Nanobody design against a Bacteroidota DUF1330 domain-containing protein

The nanobody covers a surface of the target, a DUF1330 domain-containing protein from Bacteroidota, where a helical stretch lies beside a beta strand near the C-terminus. In the starting design, the framework and all three CDR loops meet the helical part, and CDR3 also runs along the strand.

Target sequence: MLYYTQIVFVKEGQEAVFHAFEDQVLPLLERHKGTLLYRVRPDTASVLTTTLGHPYEIHLVSFPDRTDFESYRDDPERRQHITLKDTSVERILLVEGRRL

Starting nanobody: EVQLVESGGGLVQPGGSLRLSCAASGRTISNFYMAWYRQAPGKGRELVAGIFSSGRTSYADSVKGRFTISRDNAKNTLYLQMNSLRPEDTAVYYCVAEELPRLGLGTPLDDGPIYWGQGTLVTVSS

Backbone model:
């Protein structure tokens, strides 16, 4: 089981476009054996310390293995919505991990 | 930074063929996901075909069996061979490049920018 932490930074004023992207692509996780474990949208007061800037959302997602994650990332239906991502996302920081 | 320049578009009759090229500069694209998107008048951009650095390809159902995506890493160039063209293939075709993070345990990775070419017009009409 692999765990993917995503720290998402959204372009100012593009939050609704980012939500539209999420509405299209997050449901595809199950197709690739992915599970959305946490999805957090912190307000400013909840970000107690950062050297990276204030994130818009933080996700924790699990997949059985890396090939399942890659099949989700590479899904043509997900990639159909590339314009929504390109318009709205400033930065995504991704960390791949496993349980010790 | 990556610059993408498409060429090879034009007017062709139904059943004809065209080969699109996308020349990349600024960085080598050997580790990039590359794709062709198209936009018909009054419609959104749709994925036509993609190719990964591994050489794995994907195609929209509407073009499968007629179009072939390929790349030449030595020339830093992406191609789309379009055969058996139909009026429905009329669109502006865009080259896209995205550097995918190399996955590994515990290594933080930034999602890279998505690069777009200016587009090349393909018109299929009798």
């Amino acid at each position: 089981m692999l765990y993917y932490t995503q720290i998402v930074f959204v372009k100012e004023g593009q939050e609704a476009v980012f939500h539209a992207f999420e509405d299209q692509v997050l449901p595809l996780l199950e197709r690739h054996k992915g599970t959305l474990l946490y999805r957090v949208r912190p307000d400013t007061a909840s970000v107690l310390t950062t050297t990276l800037g204030h994130p818009y959302e933080i996700h924790l997602v699990s997949f059985p293995d890396r090939t399942d994650f890659e099949s989700y990332r590479d899904d043509p239906e997900r990639r159909q919505h590339i314009t929504l991502k390109d318009t709205s996302v400033e930065r995504i920081l991704l960390v791949e991990g496993r349980r010790l | 930074e990556v610059q993408l320049v498409e060429s090879g578009g034009g007017l062709v009759q139904p059943g004809g063929s065209l080969r699109l090229s996308c020349a990349a500069s600024g960085r080598t694209i050997s580790n990039f996901y590359m794709a062709w998107y198209r936009q018909a008048p009054g419609k959104g951009r749709e994925l036509v075909a993609g190719i990964f650095s591994s050489g794995r390809t994907s195609y929209a159902d509407s073009v499968k069996g007629r179009f072939t995506i390929s790349r030449d890493n030595a020339k830093n160039t992406l191609y789309l061979q379009m055969n058996s063209l139909r009026p429905e293939d009329t669109a502006v075709y865009y080259c896209v490049a995205e550097e995918l993070p190399r996955l590994g345990l515990g290594t933080p990775l930034d999602d890279g920018p998505i690069y777009w070419g200016q587009g090349t017009l393909v018109t299929v009409s009798s």

Residues are numbered sequentially along each chain, with no antibody numbering scheme. Every structure and outcome here is a computed view of the interface, not a laboratory measurement. Each trial makes one swap in the binder and is compared with the baseline, the best design so far.

Trial 1. Leu105 to Val changes a CDR3 residue lying against target Glu96, Gly97 and Arg98. From what the model says, the swap likely has little effect on binding, and the baseline stays. Valine gives up Arg98 but adds a backbone hydrogen bond to target Glu96, possibly an even trade.

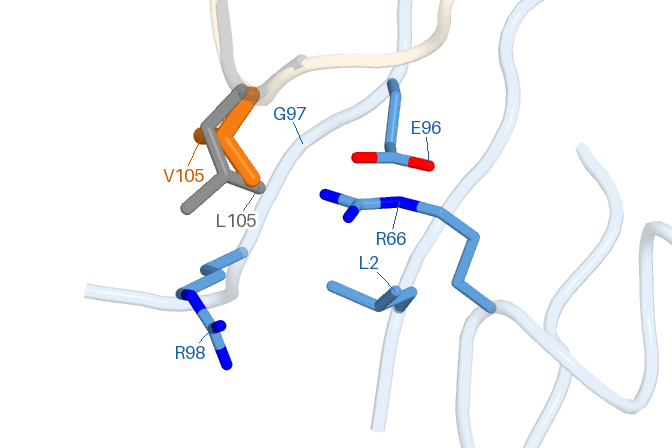
Leu105 to Val, with the old side chain gray, the new one orange, and target residues including Glu96, Gly97 and Arg98 blue. These views use one predicted model apiece and draw its polar contacts as dashes; the description keeps to bonds found in a majority of the models.

Trial 2. Leu109 to Val alters a CDR3 residue whose backbone hydrogen-bonds to that of target Leu94. Under this variant, interaction with the target is predicted to be favoured, and it becomes the baseline. Valine keeps the bond and also rests against Leu94, while binder Leu103 and Pro108 gain contact with target Leu94 and Leu93 respectively. Beta-branched residues suit an extended backbone, so valine may steady the strand pairing.

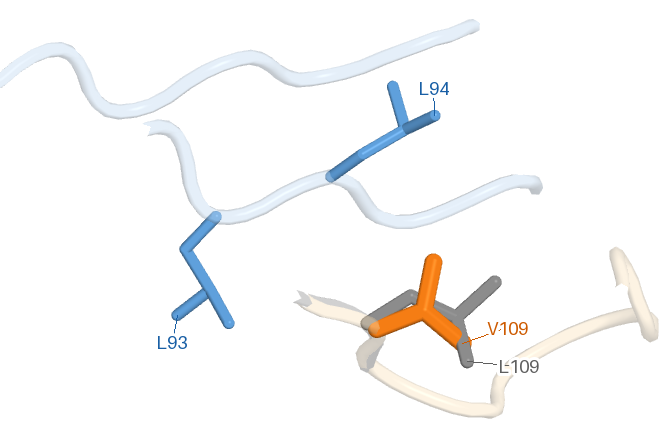
Leu109 to Val beside target Leu93 and Leu94.

Trial 3. Leu100 to Val shortens a CDR3 side chain that leans on target Arg73. The computed consequence for complex formation is no real difference, so leucine stays. Valine still reaches Arg73, which suggests that a smaller aliphatic group is enough here.

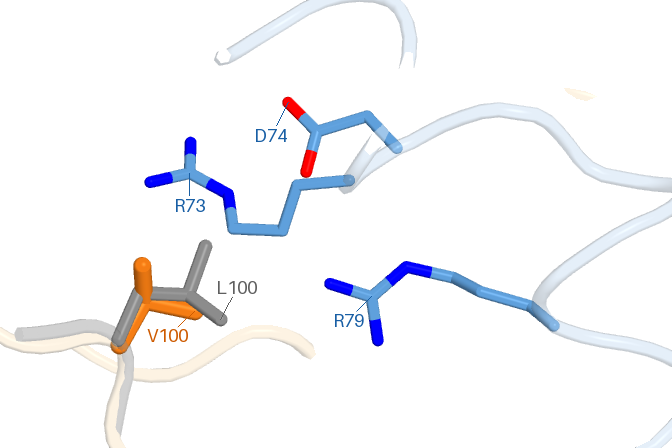
Leu100 to Val near target Arg73, Asp74 and Arg79.

Trial 4. Leu105 to Val is tried with Val109 in place, the leucine again covering target Glu96, Gly97 and Arg98. Modelled engagement with the target remains steady, and the swap is not kept. Valine makes the same trade as before, and the binder Leu103 and Pro108 contacts gained in trial 2 lapse without evident cost.

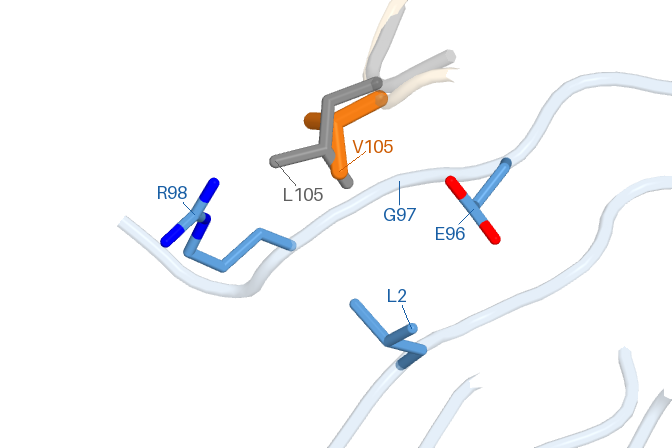
Leu105 to Val with target Leu2, Glu96, Gly97 and Arg98.

Trial 5. Leu105 to His puts a polar ring in place of the leucine on target Glu96, Gly97 and Arg98. Introduce it and what you get is a decline in predicted binding, so leucine remains. Histidine only grazes Glu96. Since valine is tolerated, the site seems to care more about aliphatic character than length.

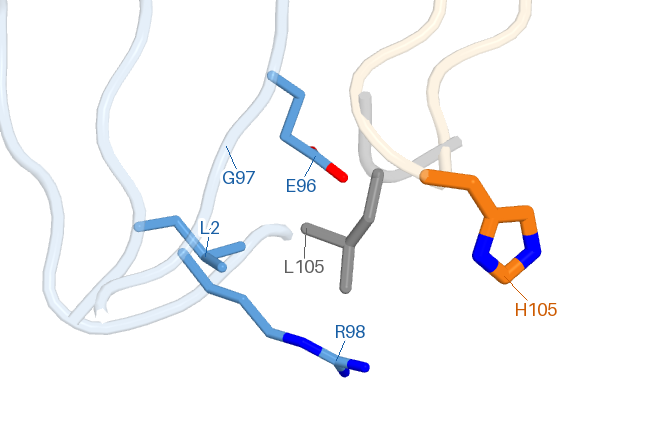
Leu105 to His beside target Glu96, Gly97 and Arg98.

Trial 6. Glu98 to Tyr replaces the CDR3 acid that forms a salt bridge with target Arg79. From what the model says, this likely diminishes binding greatly, and it is dropped. Tyrosine lies against Arg79 but cannot balance its charge, which is probably the main cost. A backbone hydrogen bond between binder Arg45 and target Gln80 also goes.

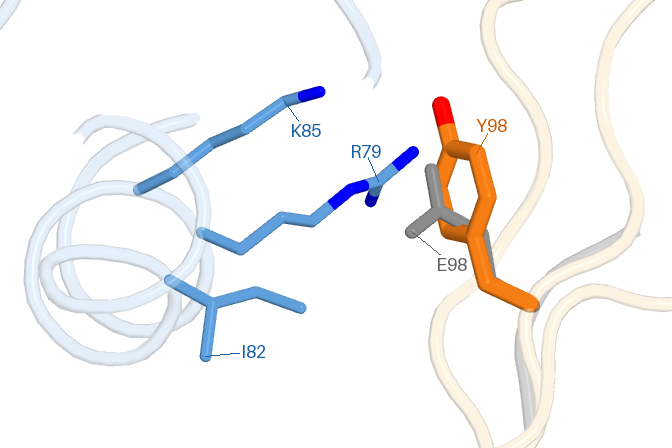
Glu98 to Tyr among target Arg79, Ile82 and Lys85.

Trial 7. Tyr33 to Trp enlarges the CDR1 ring resting on target Arg79. Interaction is expected to be essentially unaffected, and the baseline holds. Tryptophan keeps Arg79 and reaches target Ile82 as well. Either aromatic face appears able to cover the arginine, and the extra reach brings no clear benefit.

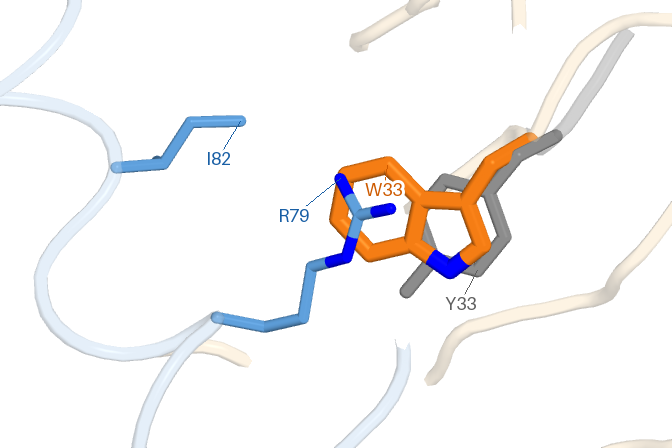
Tyr33 to Trp with target Arg79 and Ile82.

Trial 8. Thr107 to Ile changes a CDR3 residue that only brushes target Leu94. For complex formation the prediction is no appreciable difference, so threonine stays. Isoleucine merely skims target Leu94 and Val95, probably too lightly for its greater hydrophobicity to count.

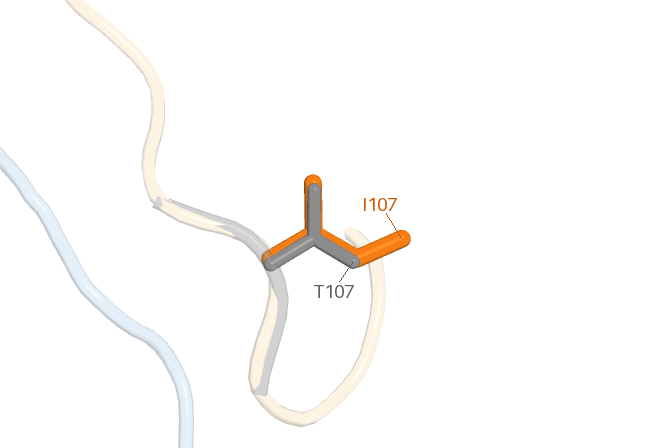
Thr107 to Ile, with no target residue close enough to draw.

Trial 9. Pro101 to Asp introduces an acid at a CDR3 position in faint contact with target Arg73. Predicted engagement fades sharply, and the swap is discarded. The binder can no longer be placed reliably, so contacts offer no explanation. Proline may matter by holding the loop in shape.

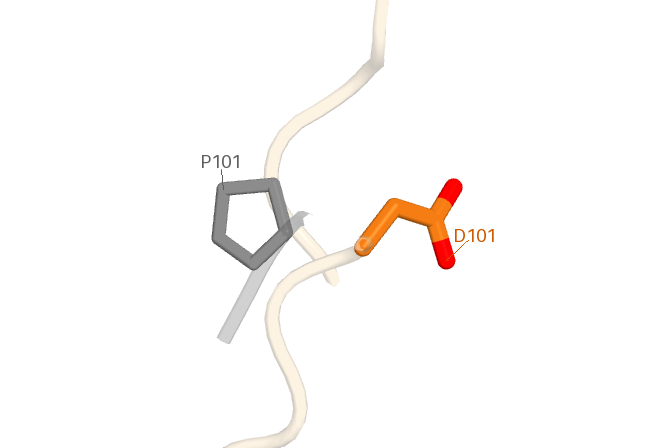
Pro101 to Asp, with no target residue near enough to show.

Trial 10. Ile114 to Trp adds bulk where CDR3 meets target Ile82 and Asp86. Make this swap and modelled binding declines, leaving the baseline as it is. Tryptophan retains Ile82 but loses Asp86, and binder Arg45 and Leu103 let go of target Gln80 and Leu94 respectively. The large ring may fit poorly against the helix.

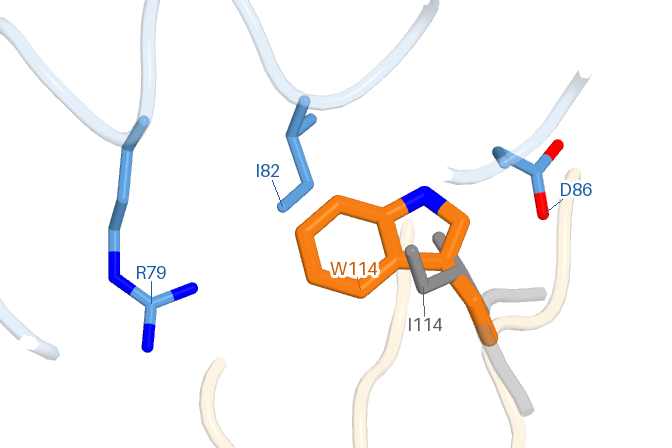
Ile114 to Trp near target Arg79, Ile82 and Asp86.

Trial 11. Asp110 to Pro replaces the CDR3 salt-bridge partner of target Arg91. According to the model, this likely diminishes binding, and aspartate is retained. Proline makes only glancing contact with target Ile92 and Leu93. The lost charge pair is a plausible cause, though proline could also strain the backbone beside the strand.

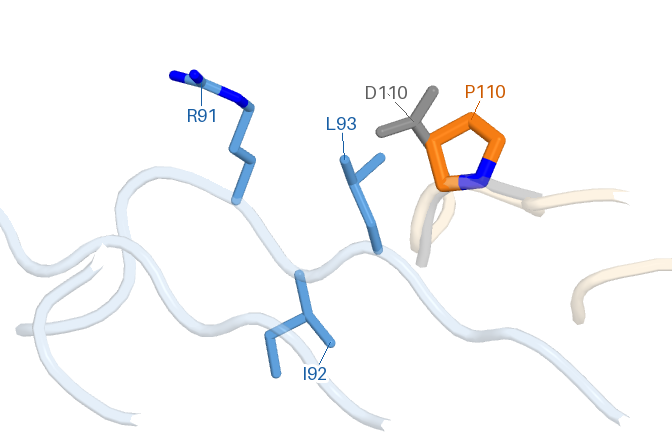
Asp110 to Pro alongside target Arg91, Ile92 and Leu93.

Trial 12. Val109 to Gly removes the CDR3 side chain touching target Leu94, where the two backbones also pair. Under this variant, interaction is predicted to be strongly disfavoured, so valine stays. No dependable bound arrangement emerges. Glycine is flexible and offers no side-chain packing, which fits the idea that valine supports the strand best of the residues tried, and leucine less well.

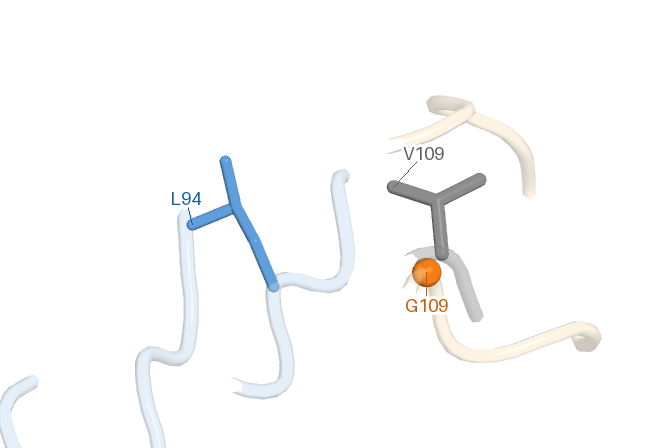
Val109 to Gly next to target Leu94.

Trial 13. Pro108 to Asn exchanges a CDR3 ring seated on target Leu93 and Val95 for a polar amide. The computed consequence for complex formation is a loss, and the swap is set aside. Asparagine holds only Val95, while binder Gly104 and Leu105 form backbone hydrogen bonds to target Glu96. These shifts suggest that the loop rearranges without proline's rigidity.

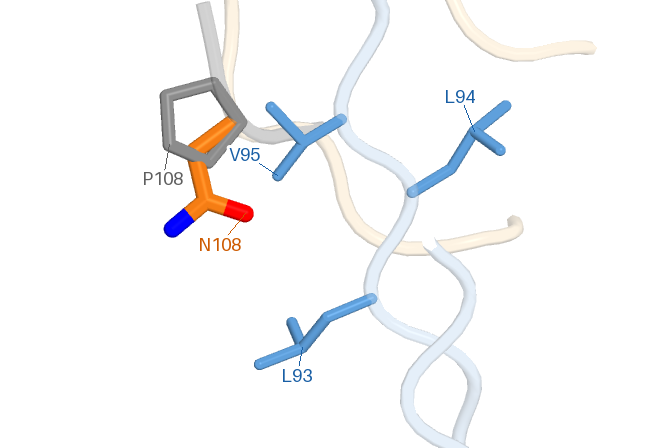
Pro108 to Asn with target Leu93, Leu94 and Val95.

Trial 14. Gly106 to Ala adds a methyl group where the CDR3 backbone hydrogen-bonds to that of target Glu96. Engagement fades in the model, and glycine is kept. Alanine has no lasting target contact, and binder Leu105 comes away from target Glu96 and Gly97, although binder Gly104 gains a backbone bond to Glu96. The loop probably needs glycine's small size or backbone freedom here.

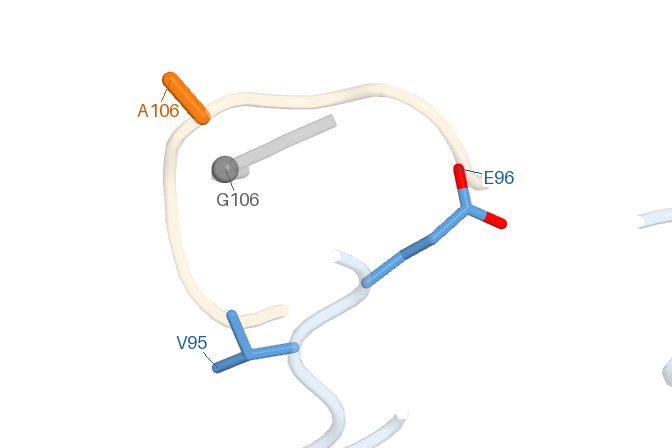
Gly106 to Ala beside target Val95 and Glu96.

Trial 15. Tyr33 to Val substitutes a small branched side chain for the CDR1 ring on target Arg79. Introduce it and you get a steep decline in predicted binding, so the baseline stands. The model finds no trustworthy placement for the binder. Together with the tolerance of tryptophan, this suggests that Arg79 needs a broad aromatic partner.

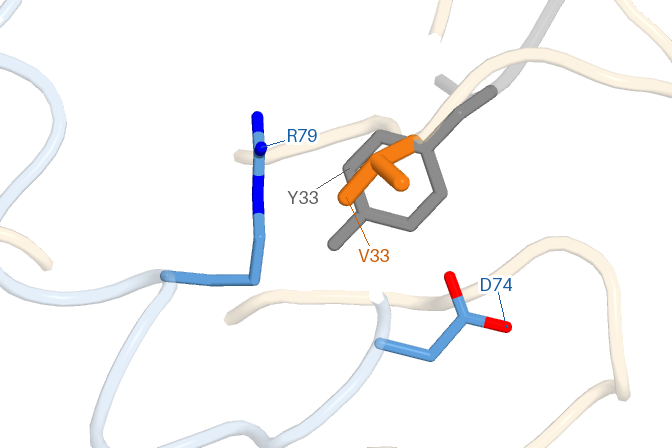
Tyr33 to Val near target Asp74 and Arg79.

Trial 16. Val96 to Leu lengthens a residue at the base of CDR3 that scarcely reaches target Ile82. From what the model says, the swap likely enhances binding, and it joins Val109 in the baseline. Leucine settles against Ile82, probably filling out the hydrophobic cluster formed there by binder Tyr37, Ile114 and Trp116. Binder Glu98 also gains a salt bridge to target Lys85, but that appears in unimproved variants too.

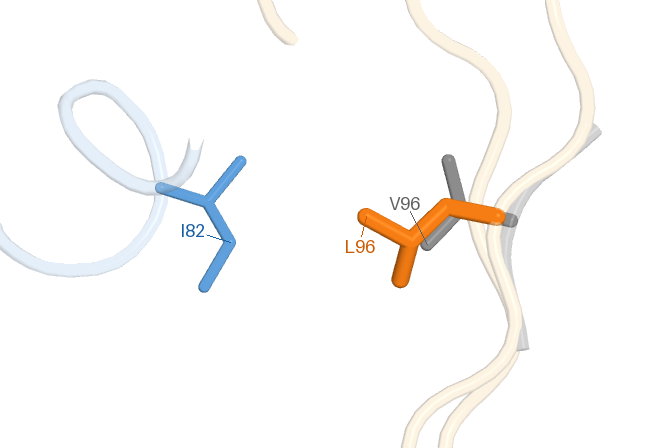
Val96 to Leu next to target Ile82.

Trial 17. Leu100 to Ile moves the branch point of the CDR3 side chain on target Arg73. Interaction is expected to be largely unaffected, and the baseline is unchanged. Isoleucine preserves the Arg73 contact, as valine does, so these aliphatic shapes seem interchangeable.

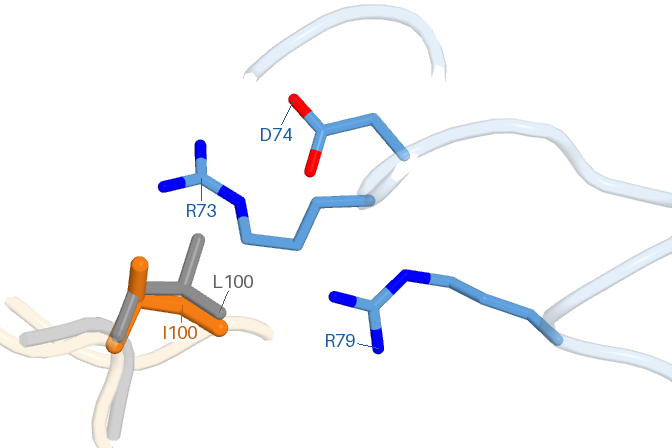
Leu100 to Ile with target Arg73, Asp74 and Arg79.

Trial 18. Leu100 to Tyr brings an aromatic ring and a hydroxyl to the same contact with target Arg73. The predicted consequence for complex formation is a loss, and leucine stays. Tyrosine touches target Arg73, Asp74 and Arg79 and hydrogen-bonds to Asp74 and Arg79, so the contacts do not explain the result. It may intrude on charged groups that other binder residues already engage.

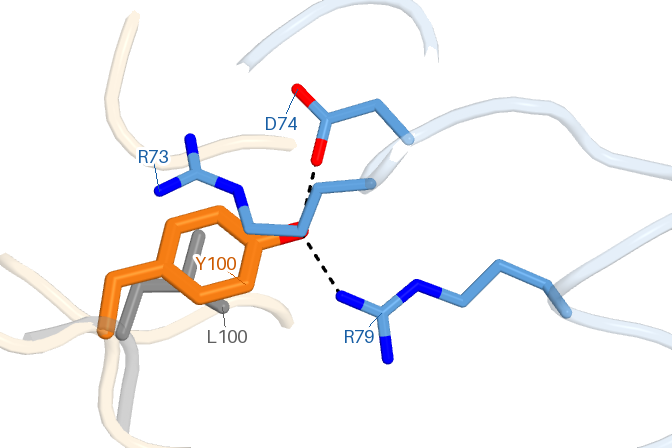
Leu100 to Tyr among target Arg73, Asp74 and Arg79.

The best design overall carries Leu109 to Val and Val96 to Leu. It is predicted to bind far better than the starting nanobody, with moderate confidence in the modelled interface.

Final nanobody: EVQLVESGGGLVQPGGSLRLSCAASGRTISNFYMAWYRQAPGKGRELVAGIFSSGRTSYADSVKGRFTISRDNAKNTLYLQMNSLRPEDTAVYYCLAEELPRLGLGTPVDDGPIYWGQGTLVTVSS

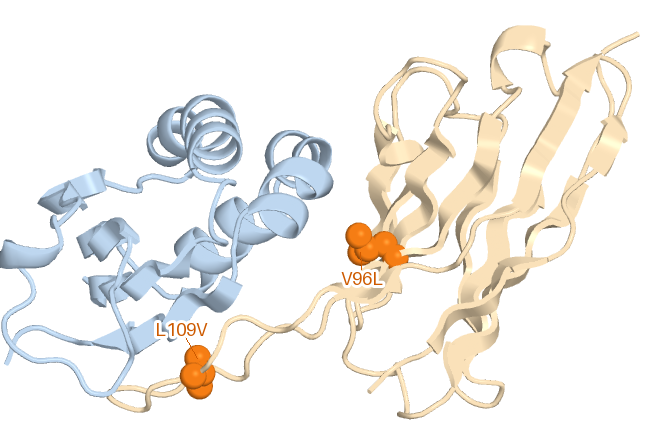
The whole final complex, with the target pale blue, the binder pale orange, and the changed side chains Leu96 and Val109 as orange spheres.

Along the target's strand, the predictions favour a CDR3 that pairs backbone to backbone, with binder Gly106, Val109 and Asp111 meeting target Glu96, Leu94 and Ile92 respectively. In the binder they prefer valine at 109, glycine at 106, proline at 101 and 108, an aliphatic side chain at 105, and an acid at 110 facing target Arg91.

On the helical side, they favour an aromatic residue at binder position 33 and an acid at 98, both facing target Arg79. Target Ile82 is best served by leucine at binder position 96 and isoleucine at 114, and target Arg73 by a modest aliphatic residue at binder position 100. The predictions argue against removing the acids, placing large rings at 100 or 114 or histidine at 105, sharply shrinking 33 or 109, and replacing the prolines and glycine that appear to shape the loop. Extra contacts alone do not ensure better predicted binding.